# Refining an antibody Fv against ribosomal silencing factor RsfS

A tryptophan on a β-strand of ribosomal silencing factor RsfS marked the site studied here. Around it lay a hydrophobic patch, acidic loops and helices carrying more aromatic side chains.

Target sequence: MDYLKKESERRQEEKAQINQIVKRIYAVLDDKQAEDIKVIDISEISVLADYFVIAHGRNVSHIDALVDHVEQKLAEDGVFAKHIEKSTDRGWVLMDYSSVIVHIFSEQDRKFYELERIWADGKRIEDVSAL

Starting antibody Fv: VH: DVQLQESGPSLVKPSQTLSLTCSVTGDTYKIAGLSWIRKFPGNRLEYMGFVIKWGGANYNPSLKSRISITRDTSKNQYYLDLNSVTTEDTATYYCANVDLTYWGQGTLVTVSA VL: DIVLTQSPATLSVTPGNSVSLSCRASQSIDNRLHWYQQKSHESPRLLIKYASKLESGIPSRFSGSGSGTDFTLSINSVETEDFGMYFCQQSWEAPATFGGGTKLEIK

This is the structural model for those sequences.
Amino acid sequence: MDYLKKESERRQEEKAQINQIVKRIYAVLDDKQAEDIKVIDISEISVLADYFVIAHGRNVSHIDALVDHVEQKLAEDGVFAKHIEKSTDRGWVLMDYSSVIVHIFSEQDRKFYELERIWADGKRIEDVSAL
Amino acid sequence: DVQLQESGPSLVKPSQTLSLTCSVTGDTYKIAGLSWIRKFPGNRLEYMGFVIKWGGANYNPSLKSRISITRDTSKNQYYLDLNSVTTEDTATYYCANVDLTYWGQGTLVTVSA
Amino acid sequence: DIVLTQSPATLSVTPGNSVSLSCRASQSIDNRLHWYQQKSHESPRLLIKYASKLESGIPSRFSGSGSGTDFTLSINSVETEDFGMYFCQQSWEAPATFGGGTKLEIK
């Protein structure tokens, strides 16, 4: 009983930390004028991550700036990406924060891959501040 | 760097399900998802669909009712299931990463009675 | 679906000469056109991304040009290892599609 209670408290603390990471990412993207920011709870359909955060930038320079600011702000909290993958033209950047996966697209690549559409089984988070 | 390898039966009977595995080895962190592509006799290539590592798939509408692409992340394996095959599904099947940069060697699947 | 039409279907060339392969899209695809080489019993090999960007490790005798609907792969001074199939592929609109291919063969 004590072990199960301690494990439940540990999982709740981890969820709270994950939610704070999502809130921080959203705030940075919004502050830097990322377009059409969507947050999708994928925890019921993926065992590897809890959230997708999806947005697009206006051009390559804007996408690069979005990536740099997210990385910088999370680093101030001691949070580091496990991996950042960029396509050749940098029209799709994937930032792997383990439980939170950030996808920053060009508008055209966002339309081509349609990740938020194929995740219809996920729960879209309409109000990130309520997390 | 990263290696992709298809495996599965080389012969499938009509009306059965074609099931293939793509095993990913080496720098597996470079694979955010996996695509399946097939090459028909006569050199026509068809993009079949993809799945990303965290789940979620997108399929070519021409295959939508017959195709399933899944993964087992603990094994670094990705799977293709194509239901109700006919002789028209005879092709060499390739797996590749999502942006089609890294390709497996391909495996020929013949659909014949 | 976006149709990619490659021409010619077969191109015979003596090593040392230069060639151009054409890919035409059924609608404008901006620069979202990629070129692959496939030799017998091998998987496709990416040569050119986004119409003109040479992939790392590909010889500089390969180059690409075009935008919109008309695209060209050029091979300056063809070498014997260049013979095989060449495919174009678009990433403008899902699903991704490929051209019918051009076979480059020795004259």

All structures and binding outcomes were in silico predictions, and none was measured. Antibody residues carry the prefix HC (heavy chain) or LC (light chain) and are numbered sequentially along each chain. Residues without a prefix belong to the target.

At the start, CDR-H2 lay across the hydrophobic patch, while the light chain met Q108, D109, F112 and the loop holding T88 and D89. Each candidate was made from the working design, the best so far, and compared with it.

## 1. LC R32→I

The LC R32→I change seemed to hurt predicted binding badly. In CDR-L1, the arginine had rested against Q108 and formed a salt bridge with D109. Isoleucine is short and uncharged, a plausibly poor partner for this polar surface. The variant could not be placed on the target with confidence, so its contacts were unknown, and the arginine stayed.

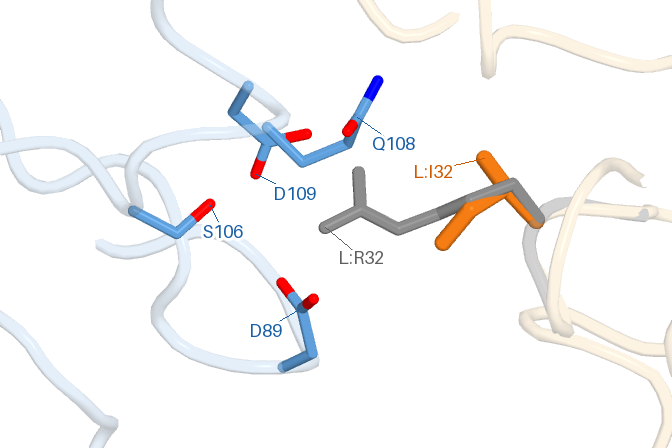
LC R32→I laid onto the earlier design's pose near Q108 and D109, with the old side chain gray, the new one orange and target residues blue. Each close-up shows one of several predicted models, with close polar atoms joined by dashes; the text follows the consensus of the predictions, so the two can differ.

## 2. HC K30→R and LC S91→D

After HC K30→R and LC S91→D, the binder was predicted to bind more tightly. In CDR-H1, the lysine had only grazed E85, whereas arginine lay against it and formed a salt bridge. In CDR-L3, the aspartate kept serine's contact with F112 but brought a negative charge close to D109, normally a liability. LC Y50 also shifted its hydrogen bonding to the backbone of D89 and R90.

The salt bridge was an appealing explanation, but neither mutation had been tested alone. Both entered the working design.

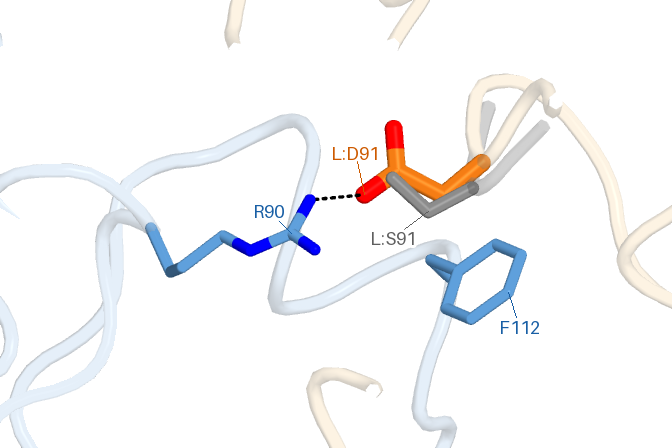
LC S91→D, with target residues R90 and F112.

## 3. HC A32→F

HC A32→F improved predicted binding over the working design. This CDR-H1 alanine had scarcely reached L94, while the phenylalanine ring packed against E85, S87, W92 and L94. HC D99 gained a hydrogen bond to the T88 backbone, and LC Y50 lost its recent backbone bonds.

The ring probably filled vacant space and buried hydrophobic surface on the target's strands. As the only mutation, it could take the credit, and it was carried forward.

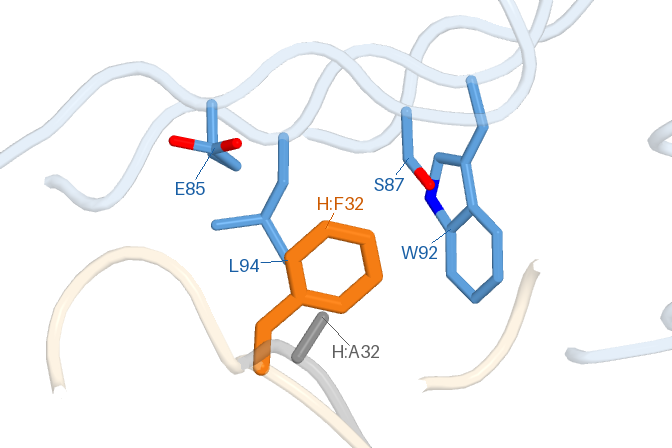
HC A32→F, with target residues E85, S87, W92 and L94.

## 4. HC R30→K, HC I52→Y and HC W54→K

Together, HC R30→K, HC I52→Y and HC W54→K seemed very damaging to predicted binding. HC K30 made no lasting contact with the target. In CDR-H2, HC Y52 gave up isoleucine's contacts with F52 and W119, reaching L94 and L115 and hydrogen bonding to H103.

HC W54 had covered L48, F52, L94, D96 and I101, with a backbone hydrogen bond to S46. Lysine offered only a salt bridge to D96. Uncovering the hydrophobic patch was a likely cost, though the three effects could not be separated. None was kept.

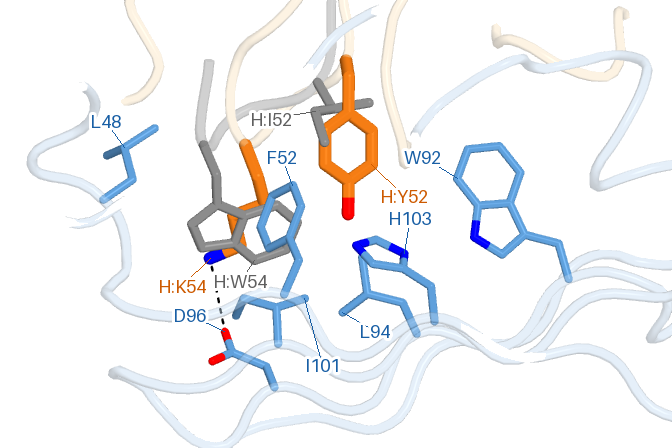
HC W54→K and HC I52→Y, with target residues including L48, F52, L94, D96, I101 and H103.

## 5. LC Y50→N, LC D91→I and LC A94→G

After LC Y50→N, LC D91→I and LC A94→G, the binder was expected to bind as before. In CDR-L2, asparagine replaced tyrosine's contacts along T88 and D89 with a hydrogen bond to D89. LC I91 still touched F112 and removed the like charge near D109, while LC G94 nearly lost touch with F112.

Elsewhere, LC R32 gained a salt bridge to D89, and LC W92 lost its backbone hydrogen bond to Q108. Gains and losses may have cancelled, and the working design stood.

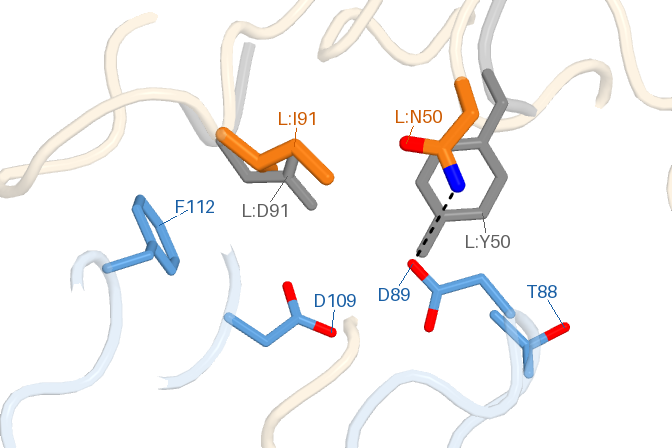
LC Y50→N and LC D91→I, with target residues T88, D89, D109 and F112.

## 6. HC I52→D

With HC I52→D, predicted binding held steady against the working design. Isoleucine had packed against F52, W92 and W119. Aspartate kept only W119 but hydrogen bonded to it, as a carboxylate can with an indole NH. Meanwhile, HC W54 extended its packing to H103 and W119.

These additions may have offset the cost of placing a charge among aromatic rings. The mutation was not adopted here.

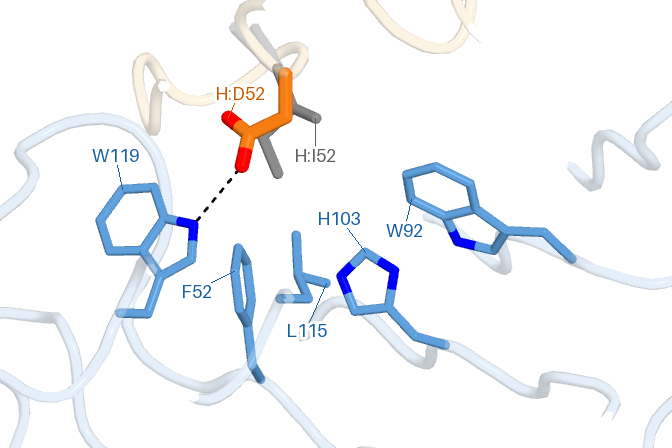
HC I52→D, with target residues F52, W92, H103, L115 and W119.

## 7. LC Y50→N

Alone, the LC Y50→N change seemed to do nothing to predicted binding. Tyrosine had lain against T88 and D89 and hydrogen bonded to the T88 backbone, whereas asparagine simply bonded to D89. A small polar group apparently served this loop as well as a ring did. The tyrosine remained.

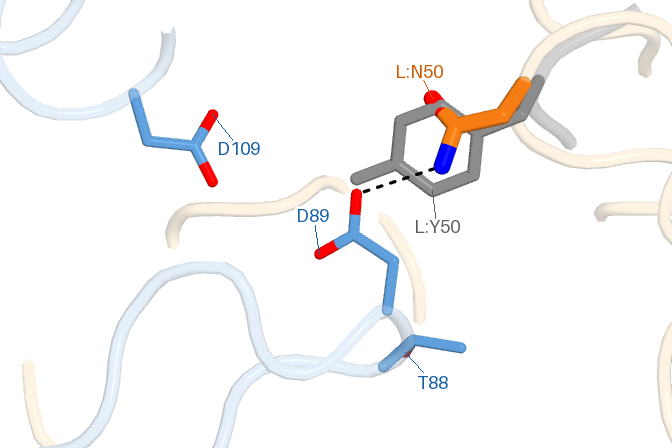
LC Y50→N, with target residues T88, D89 and D109.

## 8. HC W54→L and HC N58→T

After HC W54→L and HC N58→T, the binder was predicted to bind far more loosely. Of the tryptophan's broad footprint, leucine retained only I101. Further along CDR-H2, HC N58 had hydrogen bonded to R117 and packed against I118, but threonine merely brushed them.

Either loss could have mattered, and both mutations were dropped. The contacts suggested that hydrophobicity alone could not replace a wide, flat ring at HC 54.

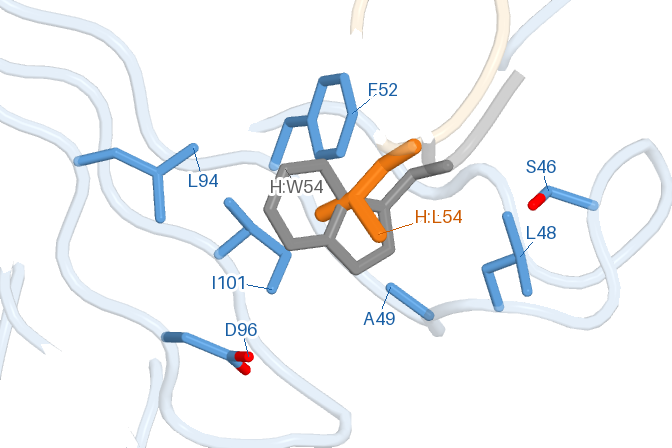
HC W54→L, with target residues including S46, L48, F52, L94 and I101.

## 9. HC F32→G, HC A57→T and LC W92→F

With HC F32→G, HC A57→T and LC W92→F, predicted binding deteriorated sharply. Glycine gave up the packing against S87, W92 and L94 and hardly touched E85. The bond from HC D99 to the T88 backbone also vanished.

HC T57 only skimmed I118, as alanine had, and LC F92 preserved the Q108 contacts. Losing the HC F32 ring was thus the likeliest cause, in line with candidate 3. The working design was unchanged.

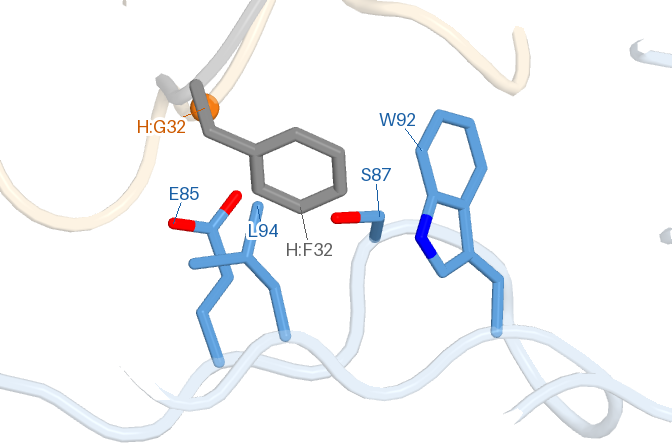
HC F32→G, with target residues E85, S87, W92 and L94.

## 10. HC W54→M and HC N58→D

The HC W54→M and HC N58→D changes seemed to hurt predicted binding. Methionine, like leucine, reached only I101, and HC I52 lost contact with F52. HC D58 kept the packing against I118 and turned the hydrogen bond with R117 into a salt bridge.

That charge pair may explain why the drop was milder than in candidate 8, although the residue at HC 54 differed too. Neither mutation was retained.

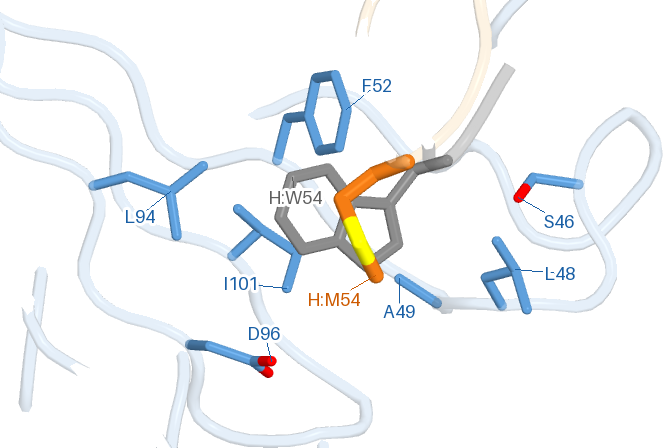
HC W54→M, with target residues including S46, L48, F52, L94 and I101.

## 11. HC R30→K and LC W92→Y

After HC R30→K and LC W92→Y, binding was expected to stay about the same. LC Y92 kept the packing and backbone hydrogen bond with Q108, as phenylalanine had. A main-chain bond can readily survive an exchange of rings.

HC K30 lost the salt bridge to E85 with no evident penalty, which cast doubt on that bridge as the explanation for candidate 2. The working design stood.

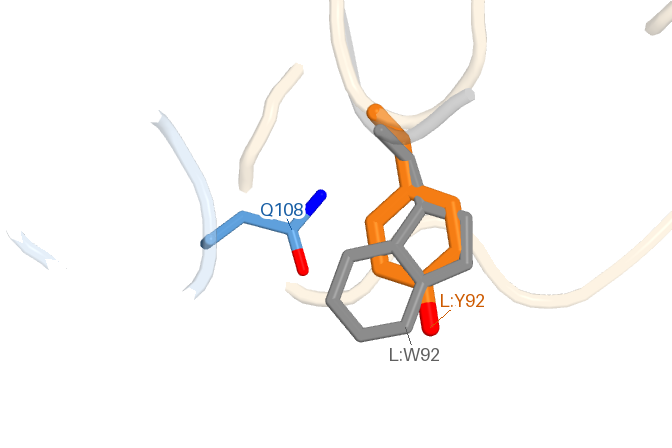
LC W92→Y, with target residue Q108.

## 12. HC F50→W, HC I52→D and HC D99→E

With HC F50→W, HC I52→D and HC D99→E, predicted binding improved over the working design. In CDR-H2, the larger HC W50 ring kept Y113 and I118 and also reached W92. HC D52 again hydrogen bonded to W119, while HC W54 spread onto H103 and W119. In CDR-H3, the longer HC E99 kept the T88 backbone bond and shifted its packing from T88 to S87. HC V98 lost its contact with W92 and its backbone bond to Y113.

Since HC I52→D alone had been neutral, the gain probably came from the other mutations or from the combination. All three were carried forward.

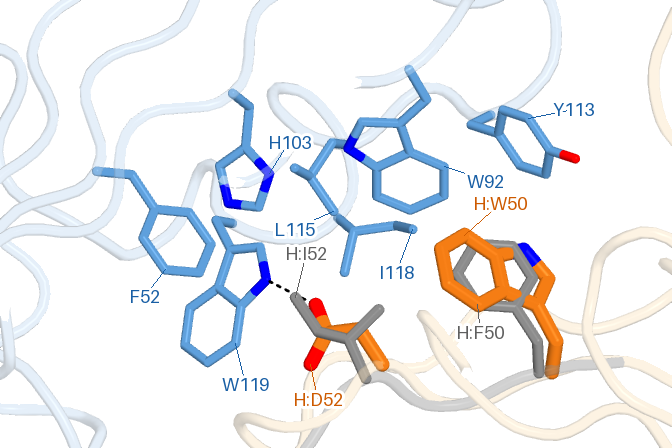
HC I52→D and HC F50→W, with target residues including F52, W92, Y113, I118 and W119.

## 13. HC G55→I, HC A57→Y and LC A94→N

The HC G55→I, HC A57→Y and LC A94→N changes seemed to hurt predicted binding severely. HC I55 packed against L48, F52 and W119, and HC Y57 against I118, where the smaller residues had made only glancing contact. LC N94 largely withdrew from F112. New salt bridges formed elsewhere, but CDR-H1 lost packing against H83, E85 and K86.

The contacts did not readily explain so large a drop. Replacing glycine may have strained the CDR-H2 turn, or the extra bulk may have displaced neighbouring loops. All three mutations were discarded.

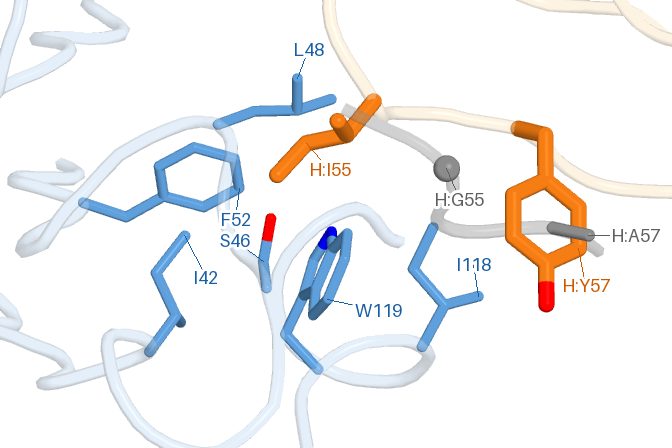
HC G55→I and HC A57→Y, with target residues including L48, F52, I118 and W119.

## 14. HC W54→F

After HC W54→F, the binder was predicted to bind as before. Phenylalanine lost L94 and H103 but still covered L48, F52, I101 and W119. Unlike lysine, leucine or methionine in earlier candidates, it preserved most of the footprint, suggesting that a flat aromatic face mattered more than tryptophan itself. HC W54 stayed.

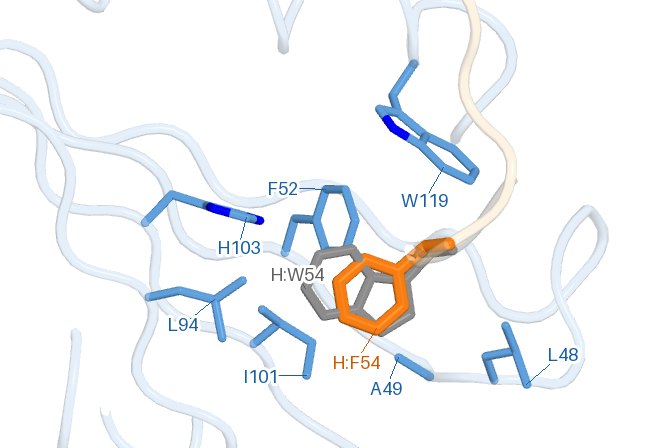
HC W54→F, with target residues including L48, F52, L94, I101, H103 and W119.

## The resulting design

Candidate 12 was the best overall, with a confidently modelled interface and predicted binding far better than the start. It carried HC K30→R, HC A32→F, HC F50→W, HC I52→D, HC D99→E and LC S91→D.

Final sequence: VH: DVQLQESGPSLVKPSQTLSLTCSVTGDTYRIFGLSWIRKFPGNRLEYMGWVDKWGGANYNPSLKSRISITRDTSKNQYYLDLNSVTTEDTATYYCANVELTYWGQGTLVTVSA VL: DIVLTQSPATLSVTPGNSVSLSCRASQSIDNRLHWYQQKSHESPRLLIKYASKLESGIPSRFSGSGSGTDFTLSINSVETEDFGMYFCQQDWEAPATFGGGTKLEIK

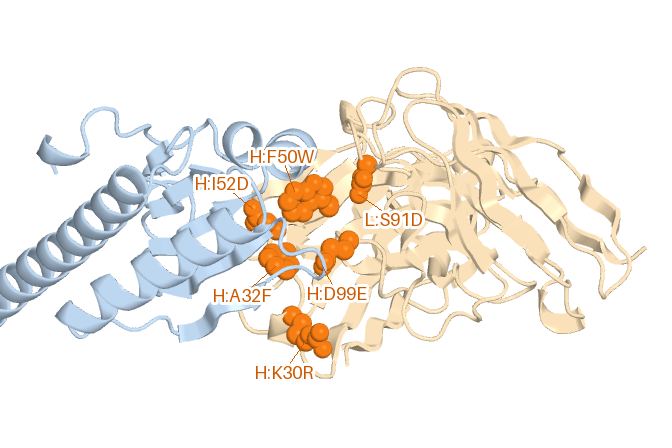
The final complex, with the target pale blue, the binder pale orange and side chains that differ from the start as orange spheres.

## What RsfS wants from a binder

The predictions favored aromatic cover over the target's strands: phenylalanine at HC 32 against W92 and L94, and tryptophan or phenylalanine at HC 54 over L48, F52 and I101. Tryptophan at HC 50, spanning W92, Y113 and I118, belonged to a favorable combination with HC D52 and HC E99. On the polar side, they favored arginine at LC 32 facing Q108 and D109, and were consistent with keeping a partner for R117 at HC 58.

HC 30, HC 52, LC 50, LC 91 and LC 92 accepted some substitutions with little predicted change. The models argued against isoleucine at LC 32 and, less directly because the mutations came in groups, against removing the rings at HC 32 or HC 54 or adding bulk at HC 55 and HC 57. New salt bridges did not rescue candidates that had lost aromatic packing.